# Designing a nanobody against a DUF1488 protein

The target is a DUF1488 domain-containing protein from Paraburkholderia sp. PGU19: MAASNELRIMRRGGDLFFNHVYDDTILMIQVTHECLADVFGSEGAPDQDVKTLQANLSAIVKVATEKALRGEASPIRVTVADF

The starting nanobody, numbered sequentially along its chain: QVKLEESGGGLVQAGGSLRLSCAASGRTEDPYLIGWFRQTPGKERELVAAIFENGGHRHYADSVKGRFTISRDNAKSTVYLQMNSLKPEDTAVYYCAAHTRNDSSGYWGPGTQVTVSS

A model of the two together, with the target as the first chain:
Amino acid sequence: MAASNELRIMRRGGDLFFNHVYDDTILMIQVTHECLADVFGSEGAPDQDVKTLQANLSAIVKVATEKALRGEASPIRVTVADF
Amino acid sequence: QVKLEESGGGLVQAGGSLRLSCAASGRTEDPYLIGWFRQTPGKERELVAAIFENGGHRHYADSVKGRFTISRDNAKSTVYLQMNSLKPEDTAVYYCAAHTRNDSSGYWGPGTQVTVSS
């Protein structure tokens, strides 16, 4: 399985996992399938979920950053409830 | 463990400026993610600003963009929040928070009061 996008995104159980990396800082983030569909409008196909995540990355990372600072363990789970 | 301590809070008139400091100490000298939250009575703490290791990526709440700047001094293990153009609605207890490379760790300081009078 080859990923050729700008993020290293792994799909597990319908959810998308990626590491937010900046200047060697790593924050591992899980975005639920339901979140991509219900919050961001993904049509549900794997390629559409990836495109939807990439298009909304700033909002997803902001939520994950806040949850990490509040003490949530990695991976930081981003769900419908966070919006 | 990481120990966080805020300083720089106080009373200031609207339109004024304050700089908050968050000093991190303990065996985890440089937590990779540090941020500021604020809380008014009866409300949840809200994220104000966050900065990743090495001062790279930064996040701000919409309500403070353009007025507040987060920065870090790598040599002092200290993160700063420069607060300009302060408004009465910025009145709150400001808490420093940190997330370390150990996945189960989140740390808070005891908080510092900022009061902006009209």

All structures and binding outcomes here are computed predictions, not laboratory measurements.

## The three CDRs

Do F52->S, H99->V and D103->G cost us anything in binding to the target?

No, predicted binding gains greatly, and this mutant becomes the incumbent, the design that further changes build on. The starting nanobody has no reliable placement on the target. Now S52 in CDR2 rests against target Y22 and hydrogen-bonds to target D23. In CDR3, V99 packs against target L69, while G103 makes no lasting contact. No single change can take the credit.

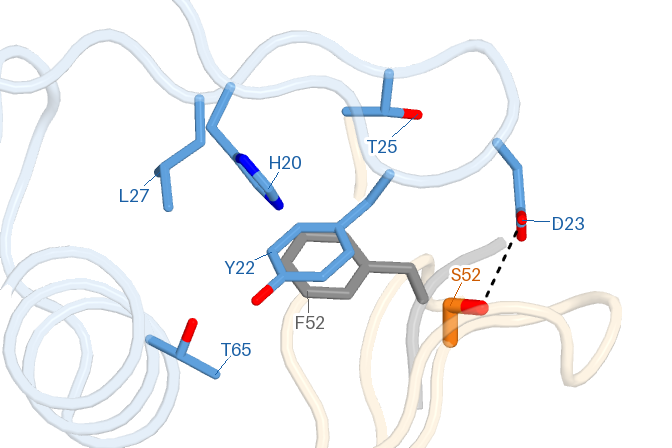
F52->S near target Y22 and D23, with the old side chain gray, the new one orange and target residues blue. These views use one predicted model apiece and draw its polar contacts as dashes; only those that persist from model to model count as bonds in the text.

What do L33->P and G35->D in CDR1 do to affinity?

They lower predicted affinity sharply, leaving no dependable binding position. The incumbent's L33 lies against target Y22, T65 and L69, and its G35 grazes that leucine. Proline may distort the loop, and aspartate would bring charge to a hydrophobic surface.

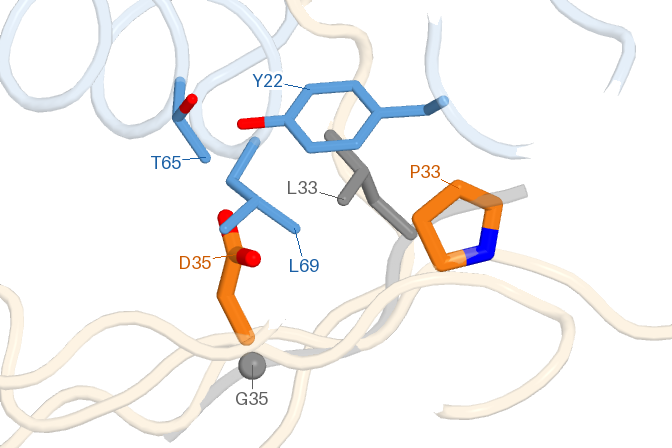
L33->P and G35->D, laid onto the incumbent's pose beside target Y22, T65 and L69.

If we introduce G106->S in CDR3, should we expect the binder to improve?

Yes, improvement is expected, and the change is kept. Glycine only brushes target L69 and G71, whereas serine hydrogen-bonds to the L69 backbone, probably helping to anchor the loop.

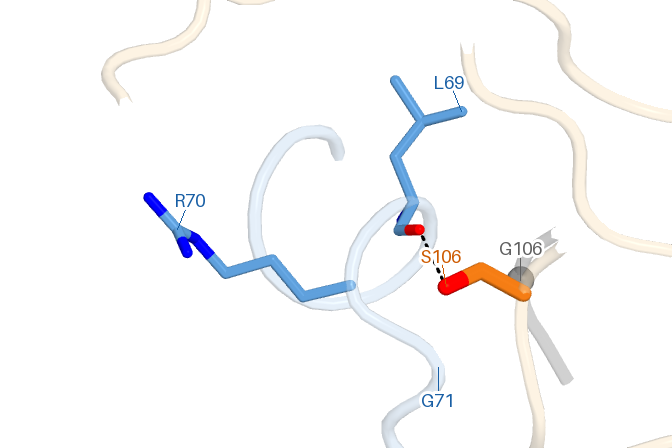
G106->S beside target L69, R70 and G71.

How do L33->N in CDR1 and N54->Y in CDR2 alter recognition of the target?

Predicted recognition becomes much worse, and no convincing complex forms. Polar asparagine seems a poor substitute for leucine against target Y22, T65 and L69. The binder also gives up N54, which lies against target D23 and bonds to it through the backbone, so the blame cannot be assigned.

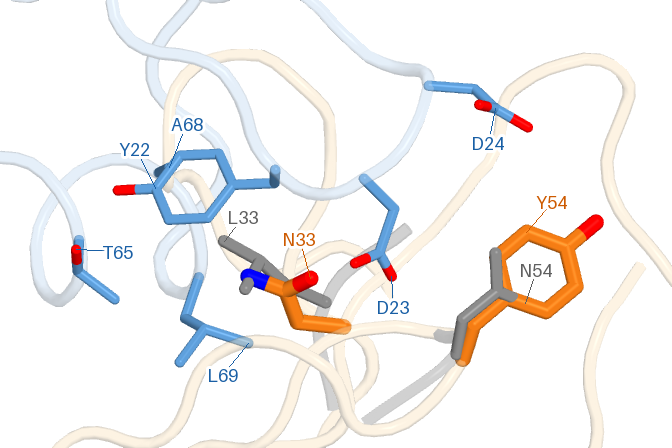
L33->N and N54->Y, laid onto the incumbent's pose near target Y22, D23, T65 and L69.

Does A50->G in CDR2 cost us any binding?

Yes, some predicted binding is lost. Alanine lightly contacts target T65 and L69, while glycine reaches only L69, and binder L33 also stops packing against T65. The methyl group may help keep this patch snug.

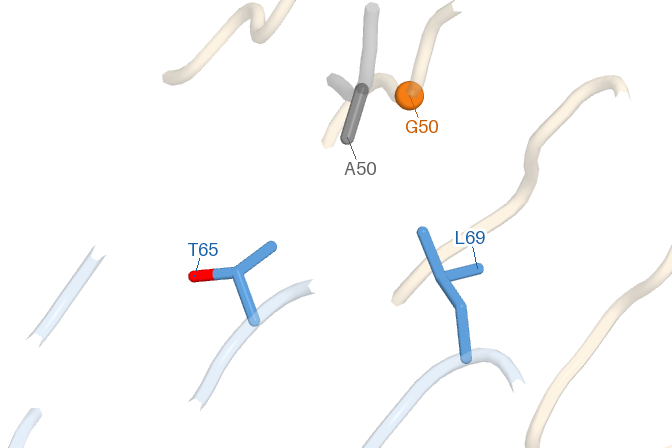
A50->G beside target T65 and L69.

## CDR3 and its neighbours

What does R101->K in CDR3 do to affinity?

Nothing meaningful: predicted affinity holds steady, and the incumbent stays. Arginine's hydrogen bond to target T25 gives way to a faint lysine contact. Binder N54 gains a hydrogen bond to target D23, which may compensate.

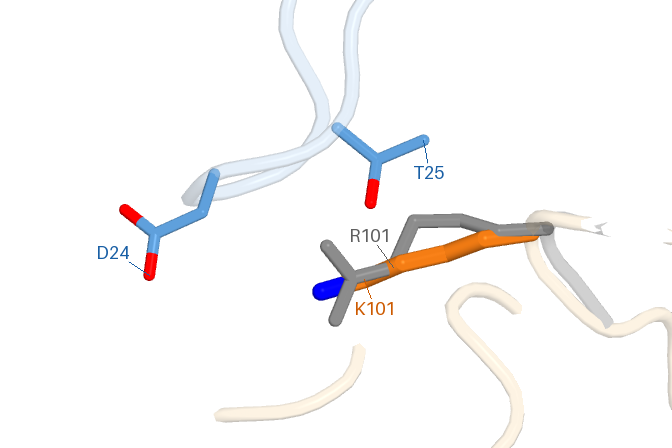
R101->K beside target D24 and T25.

If we introduce G35->E in CDR1 and S106->I in CDR3, should we expect improvement?

No, expect a steep decline. Both positions leave target L69 as the nanobody docks differently. Binder E35 forms a salt bridge with target R8 and a hydrogen bond to target N19, while I106 lies against target S4, N5 and R8. These contacts apparently cannot replace the earlier fit.

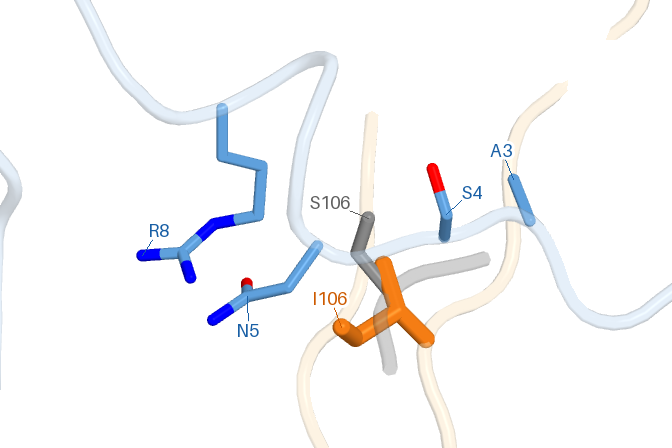
S106->I near target S4, N5 and R8, with the old binder laid onto the new pose.

How does S106->K alter the way the binder recognises the target?

Modelled recognition worsens. Lysine trades serine's hydrogen bond to the target L69 backbone for one to the R70 backbone, and lies along target R70 and G71. Meanwhile, binder L33 loses its packing against target T65, suggesting that the longer side chain disturbs the fit elsewhere.

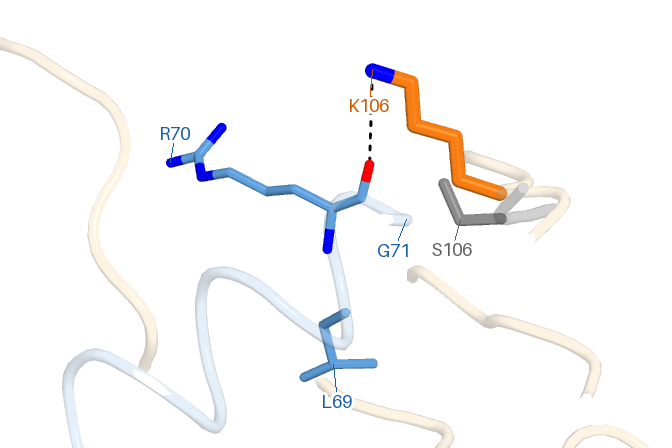
S106->K beside target L69, R70 and G71.

Do Y32->R, N54->Y and S106->G, one in each CDR, cost us binding?

Yes, predicted binding falls heavily. Binder Y32 packs against target Y22 and T25, but arginine merely skims T25. Y54 retains asparagine's contacts with target D23, while G106 forfeits the bond to the target L69 backbone. Nearby contacts rearrange: binder S52 and H59 gain contacts with target Y22, but binder L33 and H59 come off target T65, and binder E53 approaches the like-charged target D24.

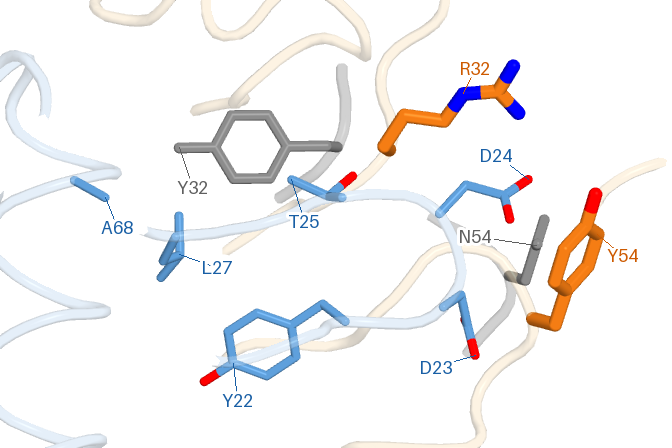
Y32->R and N54->Y near target Y22, D23, D24 and T25.

## CDR2 and the flanking loops

What do I34->T in CDR1, with S52->N and N54->S in CDR2, do to affinity?

They raise predicted affinity, and all three are carried forward. N52 keeps the hydrogen bond to target D23 and adds packing against target Y22. S54 keeps its backbone bond to D23 and replaces packing with another hydrogen bond, a natural pairing of hydroxyl and carboxylate. Position 34 still just grazes target L69. Elsewhere, binder H59 gains contacts with target Y22 and K62, while binder H57 loses its bond to the target V21 backbone.

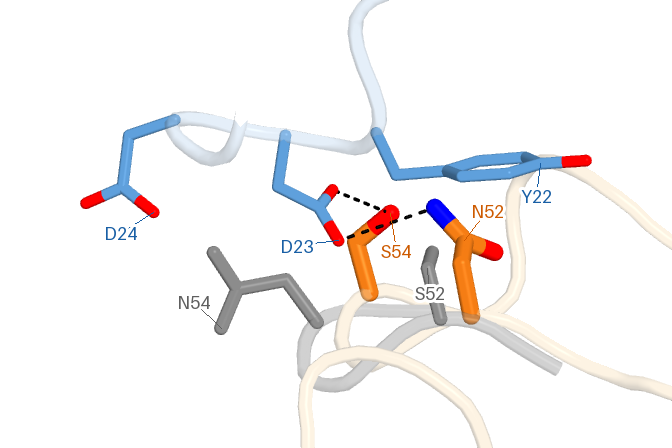
S52->N and N54->S beside target Y22, D23 and D24.

If we introduce V99->Y, R101->N and S106->L in CDR3, should we expect a better binder?

No, expect a far poorer one, with no trustworthy placement. In the incumbent, V99 packs against target L69, S106 bonds to that residue's backbone, and R101 forms a salt bridge with target D24 and a hydrogen bond to target T25. Crowding and lost polar contacts could both contribute.

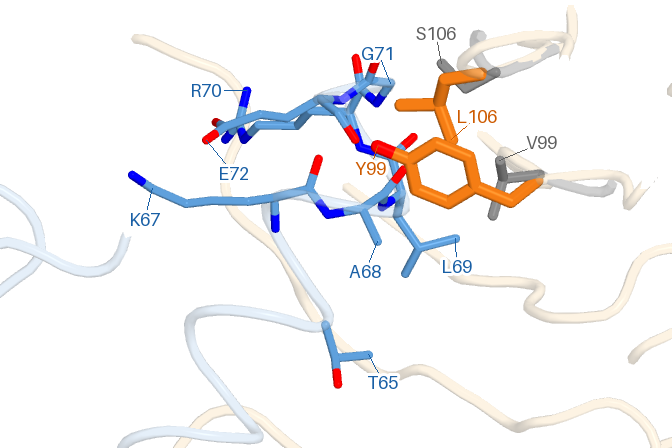
V99->Y and S106->L, laid onto the incumbent's pose near target A68, L69 and R70.

How does G56->S in CDR2 alter recognition?

Predicted recognition is essentially unchanged, so glycine stays. It has no consistent target contact, and serine only just reaches target D23, suggesting a peripheral position.

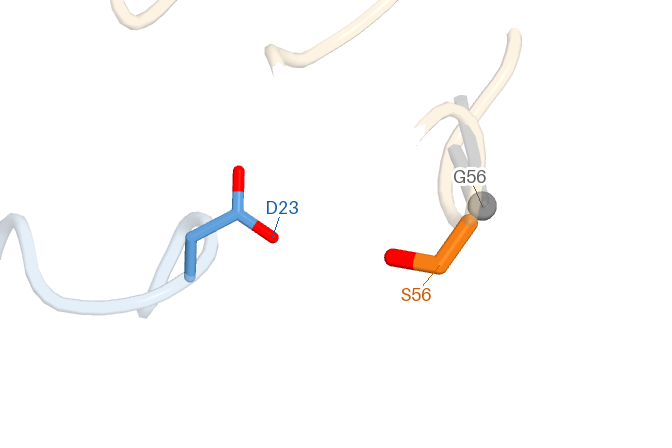
G56->S beside target D23.

Do Y32->F and L33->P in CDR1 cost us anything in binding?

Yes, the predicted loss is large, and the mutant has no settled position. The original pair covers target Y22, T25, T65 and L69. Phenylalanine removes only a hydroxyl, whereas proline shortens the side chain and constrains the backbone. Proline seems the likelier cause, but it is not tested alone.

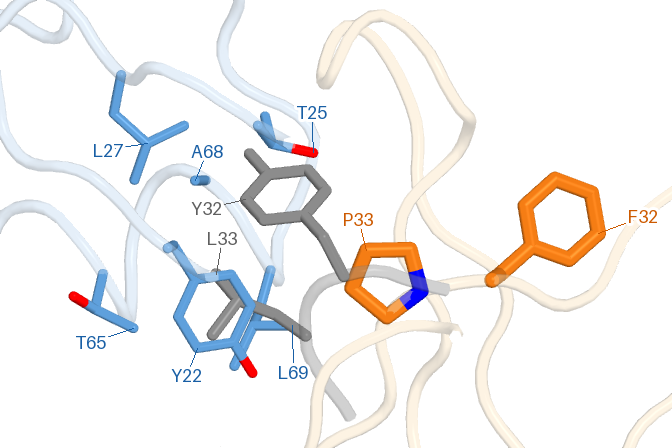
Y32->F and L33->P with target Y22, T25, T65 and L69.

What do T34->M in CDR1, with E53->L and S54->Y in CDR2, do to affinity?

Predicted affinity holds steady, and the incumbent remains. M34 still brushes target L69. L53 removes a negative charge near target D23, while Y54 swaps serine's side-chain bond to D23 for packing, and both keep their backbone bonds. Binder S106 gains a bond to the target R70 backbone as R101 loses one to target T25. These effects may cancel, and tyrosine at 54 appears tolerable here.

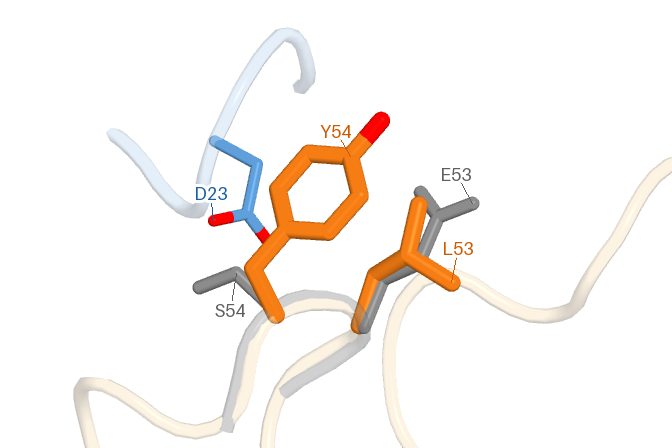
E53->L and S54->Y beside target D23.

## Along CDR3 and across to CDR1 and CDR2

If we introduce V99->S in CDR3, should we expect improvement?

No, expect no meaningful difference, and valine is retained. Packing against target L69 gives way to a hydrogen bond to the target A68 backbone, apparently an even trade between small side chains.

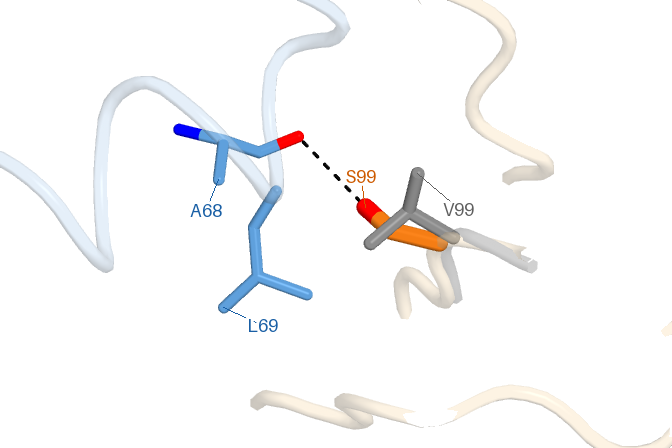
V99->S beside target A68 and L69.

How do Y32->F, S54->T and A97->G, one in each CDR, alter recognition?

Predicted recognition worsens drastically, with no reliable docking. The incumbent's Y32 rests on target Y22 and T25, S54 bonds to target D23, and A97 skims target L69. These contacts do not readily explain so large a loss from such conservative changes.

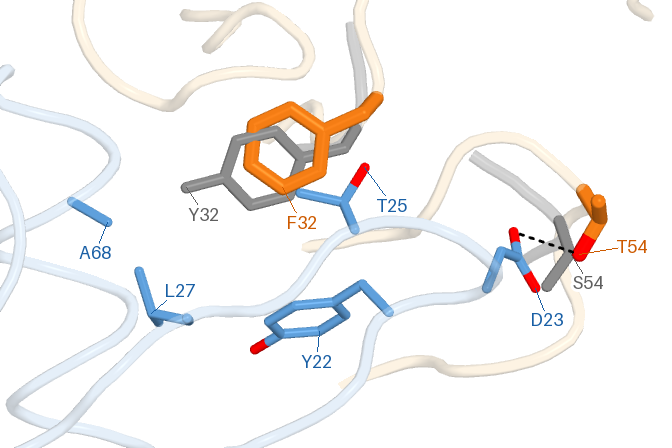
Y32->F and S54->T with target Y22, D23 and T25.

Do E53->W in CDR2 and S104->G in CDR3 cost us binding?

No, predicted binding improves, and this mutant becomes the incumbent. W53 keeps the backbone bond to target D23 while removing a like charge beside it. G104 gives up packing against target A73 for a light touch on target G71. Binder R101 loses its bond to target T25, but binder N102 gains hydrogen bonds to the target I26 and S74 backbones and the S74 side chain. Charge relief, a more flexible CDR3 or both may be responsible.

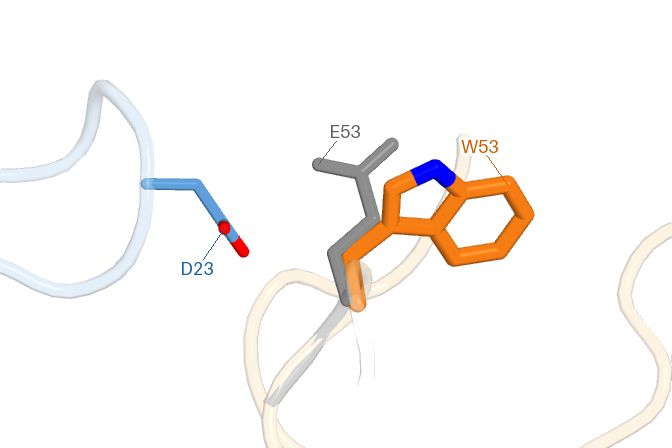
E53->W beside target D23.

What do Y32->A and G35->M in CDR1, with A50->Y in CDR2, do to affinity?

They lower predicted affinity severely, and no credible complex emerges. Alanine removes the ring that meets target Y22 and T25. Methionine and tyrosine replace tiny residues facing target L69, where there is probably little room.

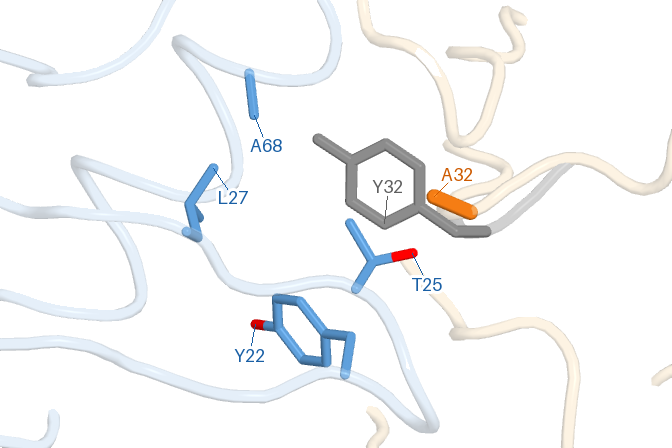
Y32->A, laid onto the incumbent's pose near target Y22 and T25.

If we introduce W53->Y in CDR2 and G103->M in CDR3, should we expect the binder to improve?

No, expect a large decline. Y53 preserves the backbone bond to target D23. G103 lightly contacts target G71, E72 and A73, whereas methionine brushes target L27 and A68, and binder N102 loses its bonds to target I26 and S74. Glycine may allow the loop shape those bonds need, though the two changes are not separated.

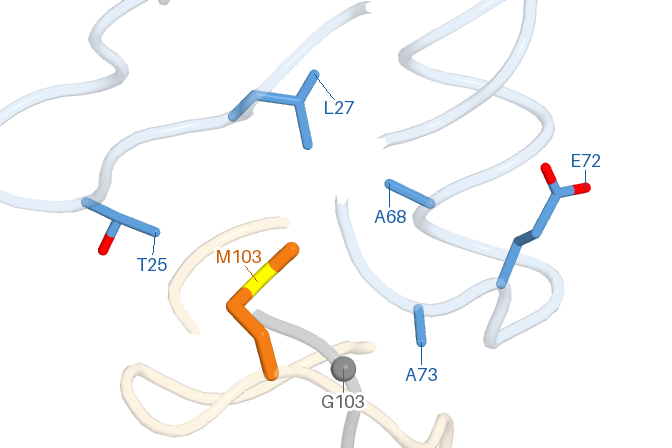
G103->M near target L27, A68, E72 and A73.

## The whole interface

The best design carries I34->T, F52->N, E53->W, N54->S, H99->V, D103->G, S104->G and G106->S, and is predicted to bind far better than the start: QVKLEESGGGLVQAGGSLRLSCAASGRTEDPYLTGWFRQTPGKERELVAAINWSGGHRHYADSVKGRFTISRDNAKSTVYLQMNSLKPEDTAVYYCAAVTRNGGSSYWGPGTQVTVSS

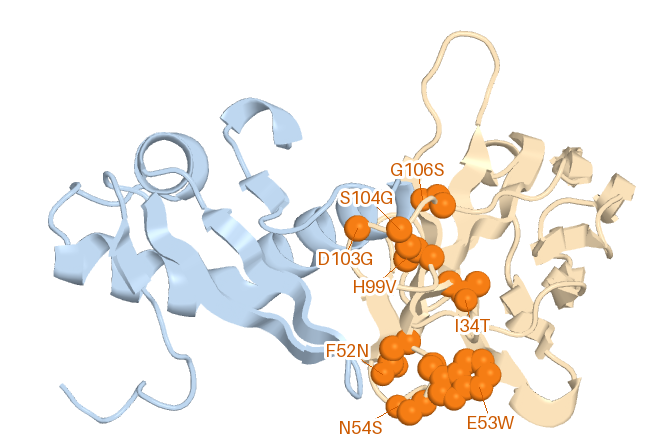
The final complex, with the target pale blue, the binder pale orange and side chains that differ from the start as orange spheres.

The predictions favor hydrophobic cover for target Y22, T65 and L69, supplied by tyrosine at binder 32 and leucine at 33, with a compact valine or serine at 99. Binder H57 and H59 also meet target Y22. The framework extends the interface, with F37 and L47 against the target helix around E66, and D62 in a salt bridge with target K62.

Around target D23, they favor small hydrogen-bond donors at binder 52 and 54 and an uncharged residue at 53. In CDR3, they favor asparagine at 102 and serine at 106 to bond with the target backbone, with glycines at 103 and 104.

They disfavor proline or asparagine at binder 33, charge or bulk at 35, and the tested replacements for binder Y32, A50, G103 and S106. Of these warnings, only those against glycine at 50 and glycine or lysine at 106 rest on single changes, so the others are less certain.